# Shaping a Minibinder Against a Cohaesibacter Phasin

The target is a phasin from Cohaesibacter, or possibly one domain of it. Its binding site combines a largely helical surface with a loop region near the amino terminus.

Target sequence: MSSASGFFEIPEEFRTLTERGIEHSFQAYESFRDAASDTAERFEKPARAINSALVDANKKAFSAADEGMKASFELATDLARATSVQEAMMLQTKYMQSQMMRFGEVASAMAEMATRMSVGATPQNKSE

The binder is a helical miniprotein of 67 residues.

Starting sequence: LSEAFKSLVDFFSSILDEFDDEESEYAKRILKWIELNGSPDVSTLFGMKFLFEFIIFKLIKKKIKKN

The two are predicted to dock like this:
């Protein structure tokens, strides 16, 4: 057992526990996510009758949050196995790149919502 | 549902307890707020995502500091 003299030597007990905990936590997250999805589905039809643009935007935001969280769990798993600073920095960079792509998709969805909500009959909005 | 949410909160708490700095104390306060006020909606999902990202960055900093 090394006691902090190793550069990237993490105690095997700690690394194994972290990976197992991440997997368990992901399963708990999926249960939580499924409950949120079921709730959204139960109210979708009446909510859409009131404001379909808002419903569509909320569904896209929900999907983005879910995908972002899955990416965070994957990053945590990969970092638990990383053996060098260079590897950890590479993993973080890939994660940031994927989040930037996801942010772009959400921004486009928000612009579409704003267009549909602004006046209904007028397609003109700021996002041109 | 409540038990799955509680299990996730307990996981975050156990990891944050490994750190004893001021940044981690703020994260614990955020986690407490989510535990008390969270519900299965989009806002809570974004809050959990932020908190998990914070934990990941703390783990990265810990690996770098051991260099």
């Amino acid at each position: 057992m090394s006691s902090a003299s190793g550069f990237f030597e993490i105690p095997e007990e700690f690394r194994t526990l972290t990976e197992r905990g991440i997997e368990h936590s992901f399963q708990a997250y999926e249960s939580f996510r499924d409950a949120a999805s079921d709730t959204a589905e139960r109210f979708e039809k009446p909510a859409r009758a009131i404001n379909s643009a808002l419903v569509d935007a909320n569904k896209k935001a929900f999907s983005a949050a879910d995908e972002g969280m899955k990416a965070s769990f994957e990053l945590a798993t990969d970092l638990a196995r990383a053996t060098s600073v260079q590897e950890a920095m590479m993993l973080q960079t890939k994660y940031m790149q994927s989040q930037m792509m996801r942010f772009g998709e959400v921004a486009s969805a928000m612009a579409e919502m704003a267009t549909r909500m602004s006046v209904g009959a007028t397609p003109q909005n700021k996002s041109e | 549902l409540s038990e799955a949410f509680k299990s996730l909160v307990d996981f975050f708490s156990s990891i944050l307890d490994e750190f004893d700095d001021e940044e981690s104390e703020y994260a614990k306060r955020i986690l407490k707020w989510i535990e008390l006020n969270g519900s299965p909606d989009v806002s809570t999902l974004f809050g959990m995502k932020f908190l998990f990202e914070f934990i990941i960055f703390k783990l990265i900093k810990k690996k770098i500091k051991k260099n």

All structures and binding outcomes here come from computation, and none has been measured. Each step alters the running best, beginning with the starting design, which the model cannot place on the target with confidence. Changes always refer to the binder.

## Helix 3 and the middle of the site

Step 1 makes the change p.Ile56Asn, and the design is predicted to bind far better. It now adopts a defined position, with binder Asn56 hydrogen bonding to the backbone of target Ser72 and resting against target Leu75. An amide can make a directional bond that isoleucine's side chain cannot, which may help fix helix 3 in place. This design becomes the running best.

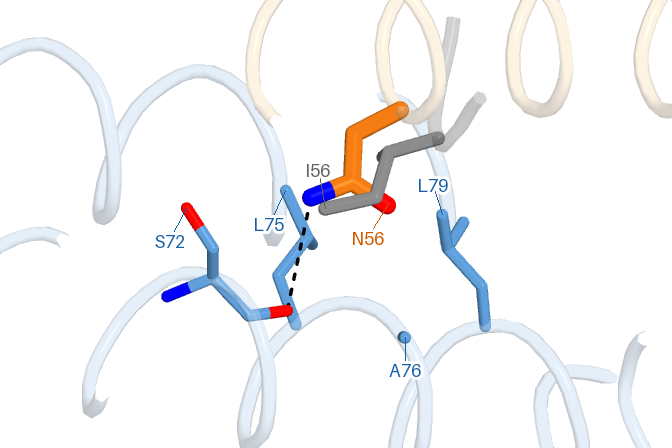
The change p.Ile56Asn, with the old side chain in gray, the new one in orange, and target Ser72, Leu75, Ala76 and Leu79 in blue. Dashes in these pictures mark polar contacts in a single prediction; the text counts only contacts that most of the models share.

In step 2, p.Phe52Met is predicted to strengthen binding. One turn away on the same helix, methionine keeps the ring's contacts with target Met69, Ser72 and Phe73 but gives up Ala76. Binder Asn56 now reaches target Ala76 and Leu79, and binder Leu45 meets target Ala65. A flexible side chain may let the helix settle more closely. The change is kept.

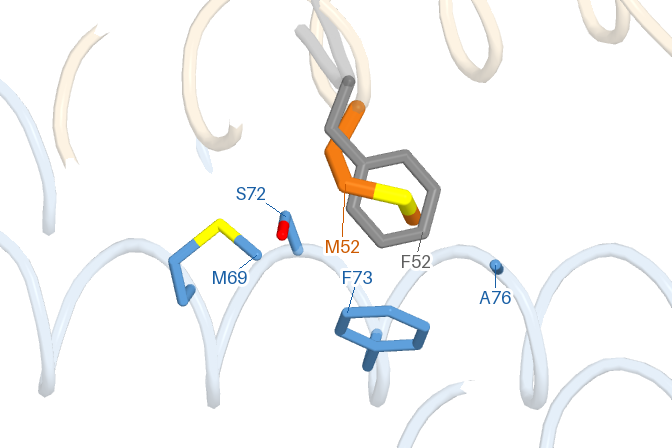
The change p.Phe52Met beside target Met69, Ser72, Phe73 and Ala76.

Step 3 combines p.Ala4Gly + p.Lys49His, giving a design that is less likely to bind, by the model. Binder His49 retains lysine's hydrogen bond to target Gln99 and adds others to Ser72, Tyr95 and the Gly68 backbone. In helix 1, binder Gly4 only grazes target Ala28. The richer contacts do not explain the decline, and neither change can be blamed alone. Both are dropped.

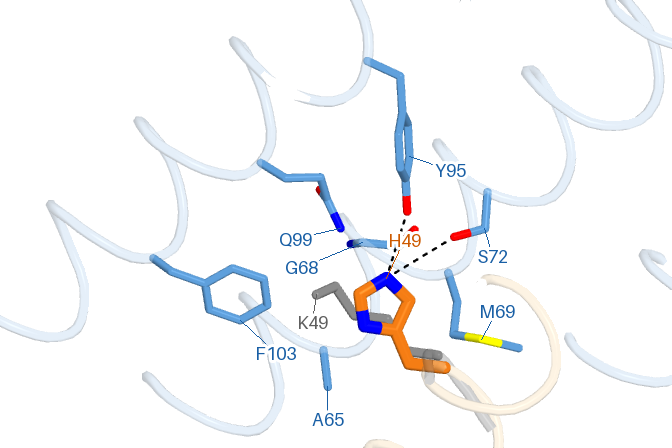
The change p.Lys49His among target Gly68, Met69, Ser72, Tyr95, Gln99 and Phe103.

With p.Met48Phe, step 4 is predicted to weaken binding. Either side chain on helix 3 lies against target Phe32 and Met69, so the ring adds bulk without finding a new partner. The contacts offer no clear cause for the loss, and methionine stays.

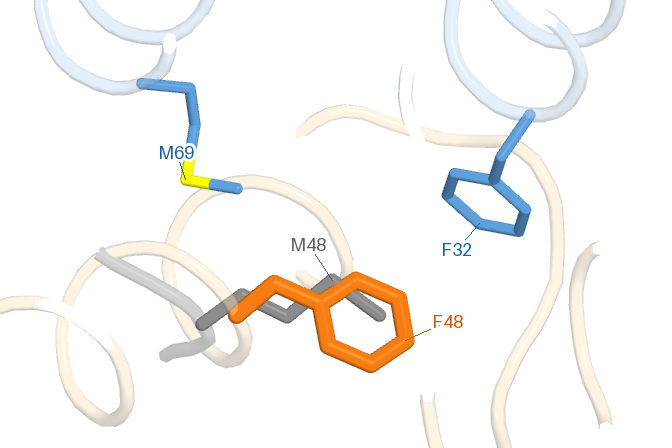
The change p.Met48Phe next to target Phe32 and Met69.

## The ends of helix 3

Step 5 introduces p.Lys66Arg, and predicted binding is about the same. Near the binder's carboxyl terminus, neither residue holds a lasting contact with the target, so exchanging one positive side chain for another plausibly matters little. The running best stands.

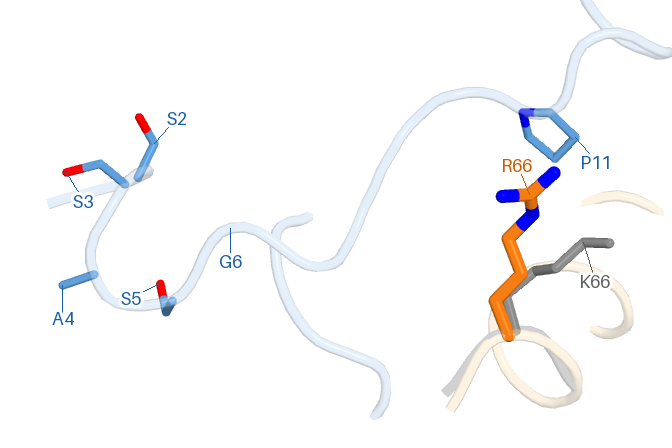
The change p.Lys66Arg with target Ser2 through Gly6 and Pro11.

The pair p.Asp41Asn + p.Phe46Tyr in step 6 makes the design more likely to bind, by the model. Early in helix 3, binder Tyr46 stays against target Ala61 and Ala65, leaves Val106, and gains a hydrogen bond to the Ala61 backbone. Binder Asn41, in the preceding loop, merely brushes target Ala36. Tyrosine's added hydroxyl is an attractive explanation, although the changes are not tested separately. Both are carried forward.

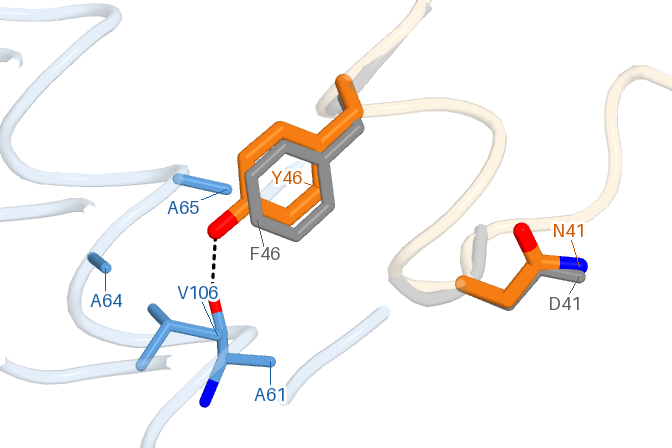
The changes p.Asp41Asn + p.Phe46Tyr with target Ala61, Ala64, Ala65 and Val106.

## The surface around target Phe32

After p.Leu8Ala in step 7, the design is predicted to bind far worse. Leucine on binder helix 1 spans target Ala28, Tyr29 and Phe32, whereas alanine reaches only Phe32. Binder Leu1, Ala4 and Phe11 also lose contacts, suggesting that the larger hydrophobic side chain helps seat this whole helix. Leucine is retained.

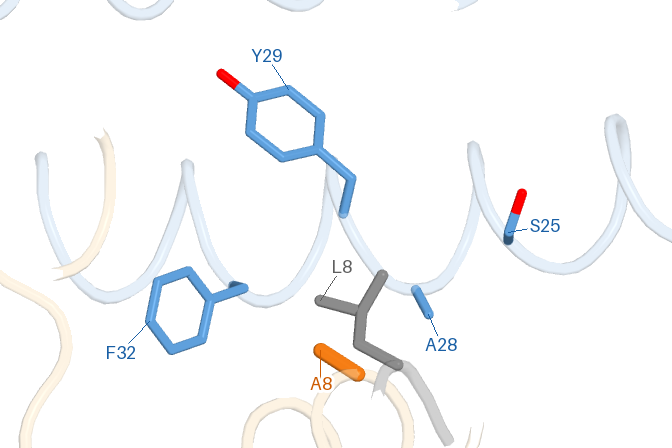
The change p.Leu8Ala facing target Ser25, Ala28, Tyr29 and Phe32.

Step 8 applies p.Met48Phe to the updated running best and leaves predicted binding essentially unchanged. The ring again touches target Phe32 and Met69, as methionine does, while binder Leu8 trades target Ala28 and Phe32 for Ser25. The contrast with step 4 suggests that a change's cost depends on the surrounding sequence. The change is not adopted.

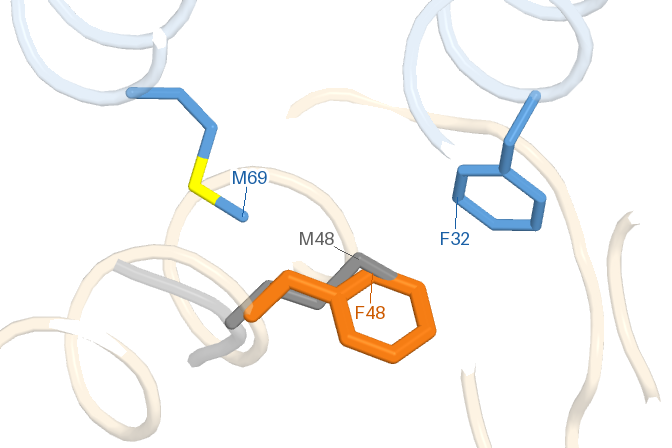
Target Phe32 and Met69 beside the change p.Met48Phe.

## The binder's carboxyl end and the target's loop region

Step 9 brings together p.Ala4Gly + p.Leu59Val + p.Lys63Ile + p.Lys66Asn and is predicted to strengthen binding. Binder Lys63 hydrogen bonds to the backbone of target Leu79 and Ala82, while its replacement nestles among target Phe7, Val85 and Ala88. Binder Val59 keeps target Phe14 and Leu79 but loses Pro11, and binder Gly4 and Asn66 make little or no contact. Isoleucine seems well matched to its nonpolar patch, but the gain belongs to the set, all of which enters the running best.

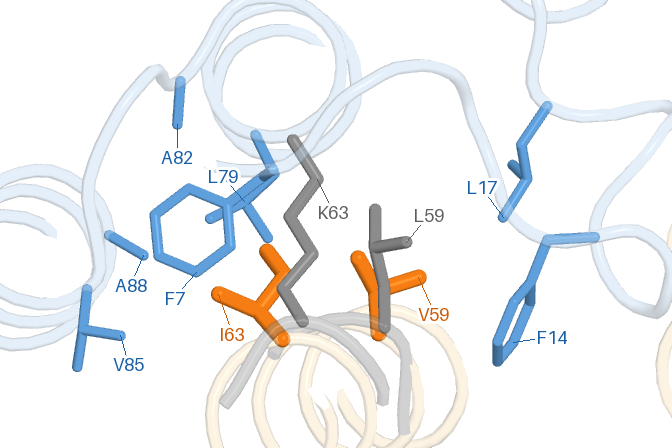
The changes p.Leu59Val + p.Lys63Ile near target Phe7, Phe14, Leu79, Val85 and Ala88.

In step 10, p.Ile15Val + p.Lys49Glu + p.Asn56Leu + p.Ile63Trp yields a design far less likely to bind, by the model. Binder Leu56 cannot form asparagine's bond to the target Ser72 backbone. Binder Trp63 exchanges target Phe7 and Val85 for Phe8 and Ala82, and the shorter binder Val15 loses target Leu17. Binder Glu49 keeps lysine's partners despite its opposite charge. A penalty for losing the backbone bond would agree with step 1, though any of these changes could contribute. None is kept.

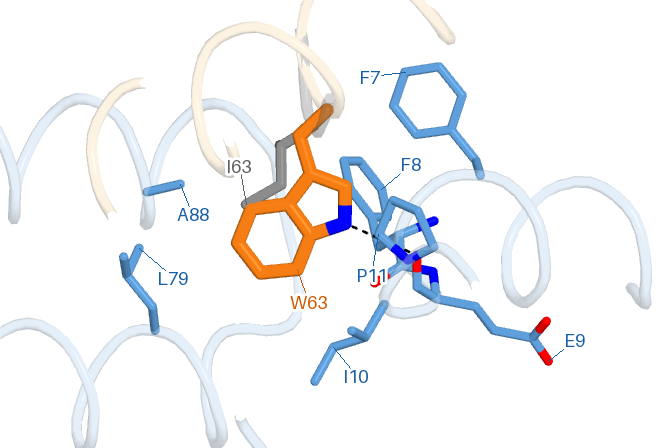
The change p.Ile63Trp with target Phe7 through Pro11, Leu79 and Ala88.

Step 11 tests p.Ser14Leu + p.Met52Ile, and the result is predicted to bind worse. At binder position 14, a hydrogen bond to target Thr16 gives way to a nonpolar contact. Binder Ile52 touches target Ser72 but no longer Met69 or Phe73, perhaps because the branched side chain lacks methionine's reach. The salt bridge from binder Glu18 to target Arg15 also disappears. Either change may be responsible, and both are set aside.

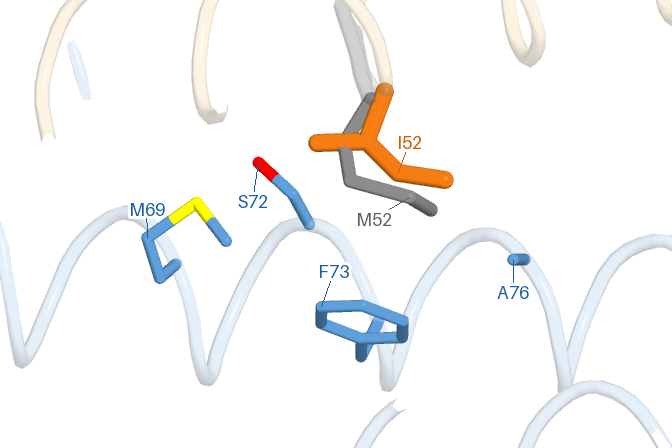
The change p.Met52Ile beside target Met69, Ser72, Phe73 and Ala76.

## Target Tyr95 and the neighboring core

The change in step 12, p.Glu53Gln, is predicted to weaken binding. Midway along binder helix 3, both side chains lean on target Tyr95 and hydrogen bond to it, so local contacts do not explain the result. The missing negative charge may matter, as may the loss of the distant bridge between binder Glu18 and target Arg15. Glutamate stays.

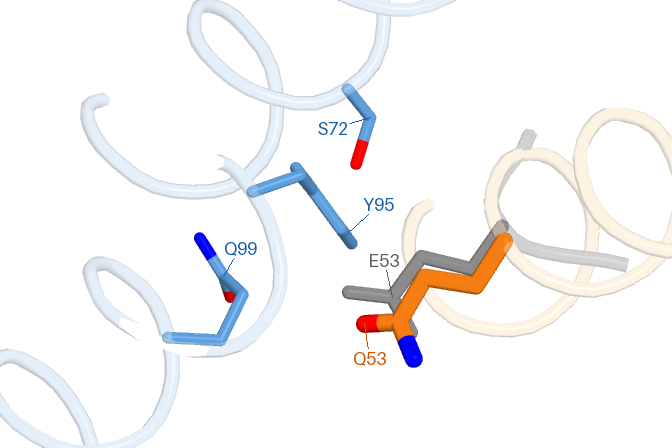
The change p.Glu53Gln near target Ser72, Tyr95 and Gln99.

With p.Glu53Leu in step 13, the design is predicted to bind far worse. Leucine still touches target Tyr95 but cannot hydrogen bond to it, and the same distant salt bridge is lost. Comparison with glutamine suggests that the polar bond has value beyond simple contact with the ring. The running best is unchanged.

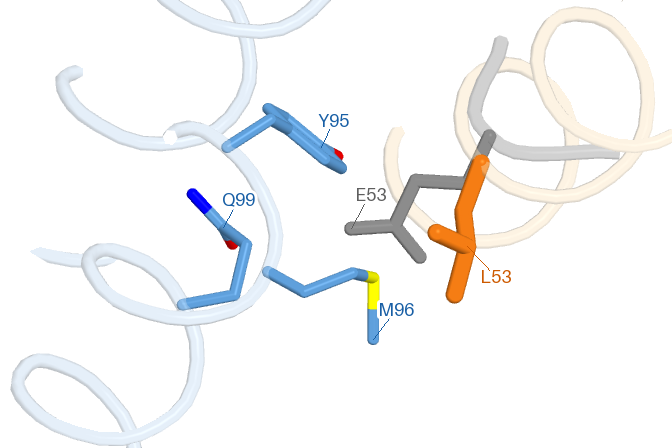
The change p.Glu53Leu near target Tyr95, Met96 and Gln99.

Step 14 combines p.Phe11Leu + p.Gly38Val + p.Met48Ser + p.Glu53Gln, and by the model the design is far less likely to bind. It can no longer be placed reliably, so its contacts are unknown. In the running best, binder Phe11 covers target Leu17 and Ser25, and binder Met48 meets target Phe32 and Met69. Shrinking both may remove hydrophobic support, valine may restrict the binder's loop, and p.Glu53Gln is already unfavorable alone. The set is discarded.

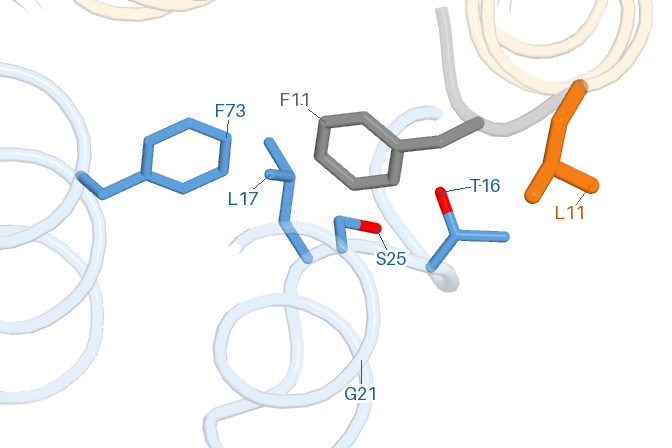
The change p.Phe11Leu, with the variant laid onto the earlier design's pose, near target Thr16, Leu17, Gly21, Ser25 and Phe73.

In step 15, p.Glu53Arg is predicted to weaken binding greatly. Arginine only skims target Ser72 and Tyr95, without glutamate's hydrogen bond, and binder Lys49 loses its bond to target Gln99. A long positive side chain one turn from that lysine may disturb both polar links. Glutamate is retained.

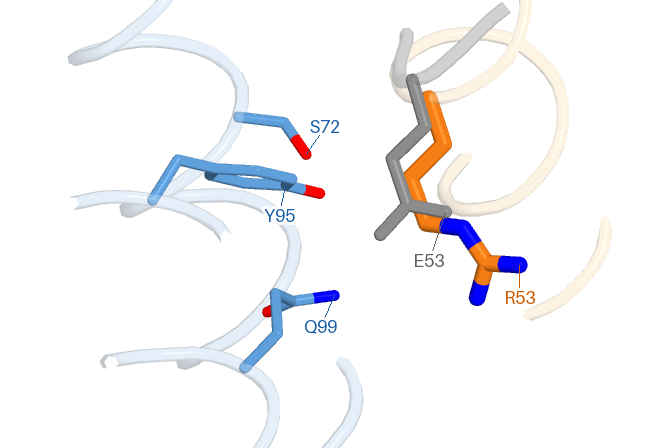
The change p.Glu53Arg with target Ser72, Tyr95 and Gln99.

Step 16 returns to p.Met48Phe, and the design is about as likely to bind as before, by the model. The ring now touches target Phe32 but not Met69. Binder Leu45 gains target Tyr29, while binder Lys49 loses its bond to target Gln99. These shifts may offset one another, and methionine remains.

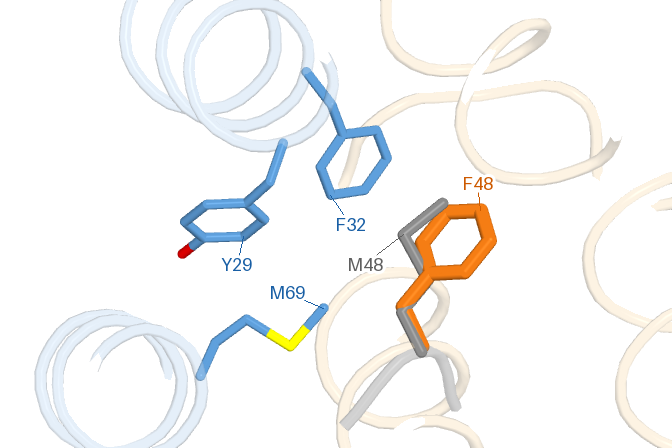
The change p.Met48Phe among target Tyr29, Phe32 and Met69.

Step 17 pairs p.Lys49Glu + p.Ile60Ala and is predicted to weaken binding sharply. Binder Glu49 keeps lysine's contacts and adds a salt bridge to target Arg102. Binder Ala60 still meets target Leu79 and Gln92, but binder Ile63 loses target Val85. Reduced hydrophobic bulk or the charge reversal could be responsible, and the new salt bridge evidently does not compensate. Neither change is kept.

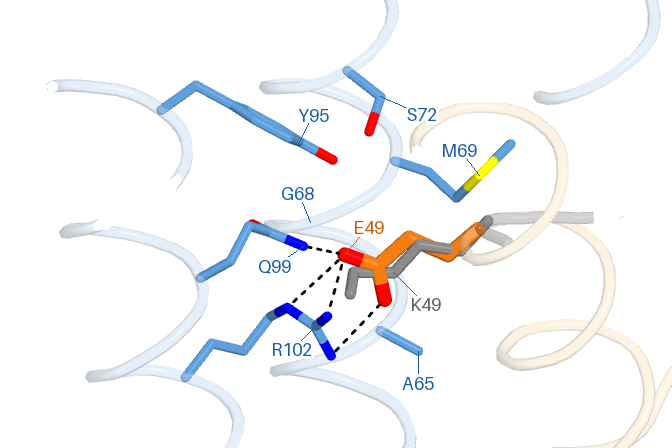
The change p.Lys49Glu near target Gly68, Met69, Gln99 and Arg102.

## The whole interface

The best design overall comes from step 9 and is predicted to bind far better than the start, with a confidently modelled interface. It carries p.Ala4Gly + p.Asp41Asn + p.Phe46Tyr + p.Phe52Met + p.Ile56Asn + p.Leu59Val + p.Lys63Ile + p.Lys66Asn.

Final sequence: LSEGFKSLVDFFSSILDEFDDEESEYAKRILKWIELNGSPNVSTLYGMKFLMEFINFKVIKKIIKNN

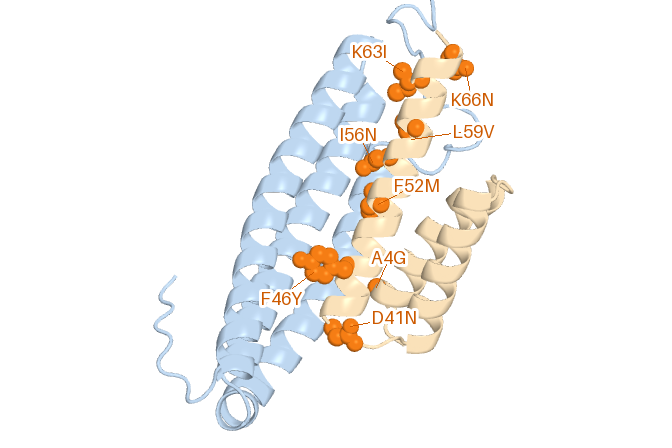
The final complex, with the target in pale blue, the binder in pale orange, and side chains that differ from the start as orange spheres.

The predictions favor a hydrophobic binding face punctuated by well-placed hydrogen bonds. On binder helix 3, the clearest preferences are asparagine at 56 for the target Ser72 backbone, flexible methionine at 52 against target Met69 and Phe73, and glutamate at 53 for target Tyr95. On helix 1, position 8 calls for leucine's bulk against target Ala28 and Tyr29.

Support is less direct for binder Tyr46 against the target backbone near Ala61, binder Ile63 beside target Phe7, Val85 and Ala88, and binder Lys49 near target Gln99, because these positions change only in combinations. At binder position 48, phenylalanine offers no predicted advantage over methionine.

The predictions argue against trimming binder Leu8 to alanine, neutralizing or reversing the charge of binder Glu53, and placing a purely hydrophobic side chain at binder position 56. They also caution against judging a design by its added hydrogen bonds or salt bridges, since these can accompany weaker predicted binding.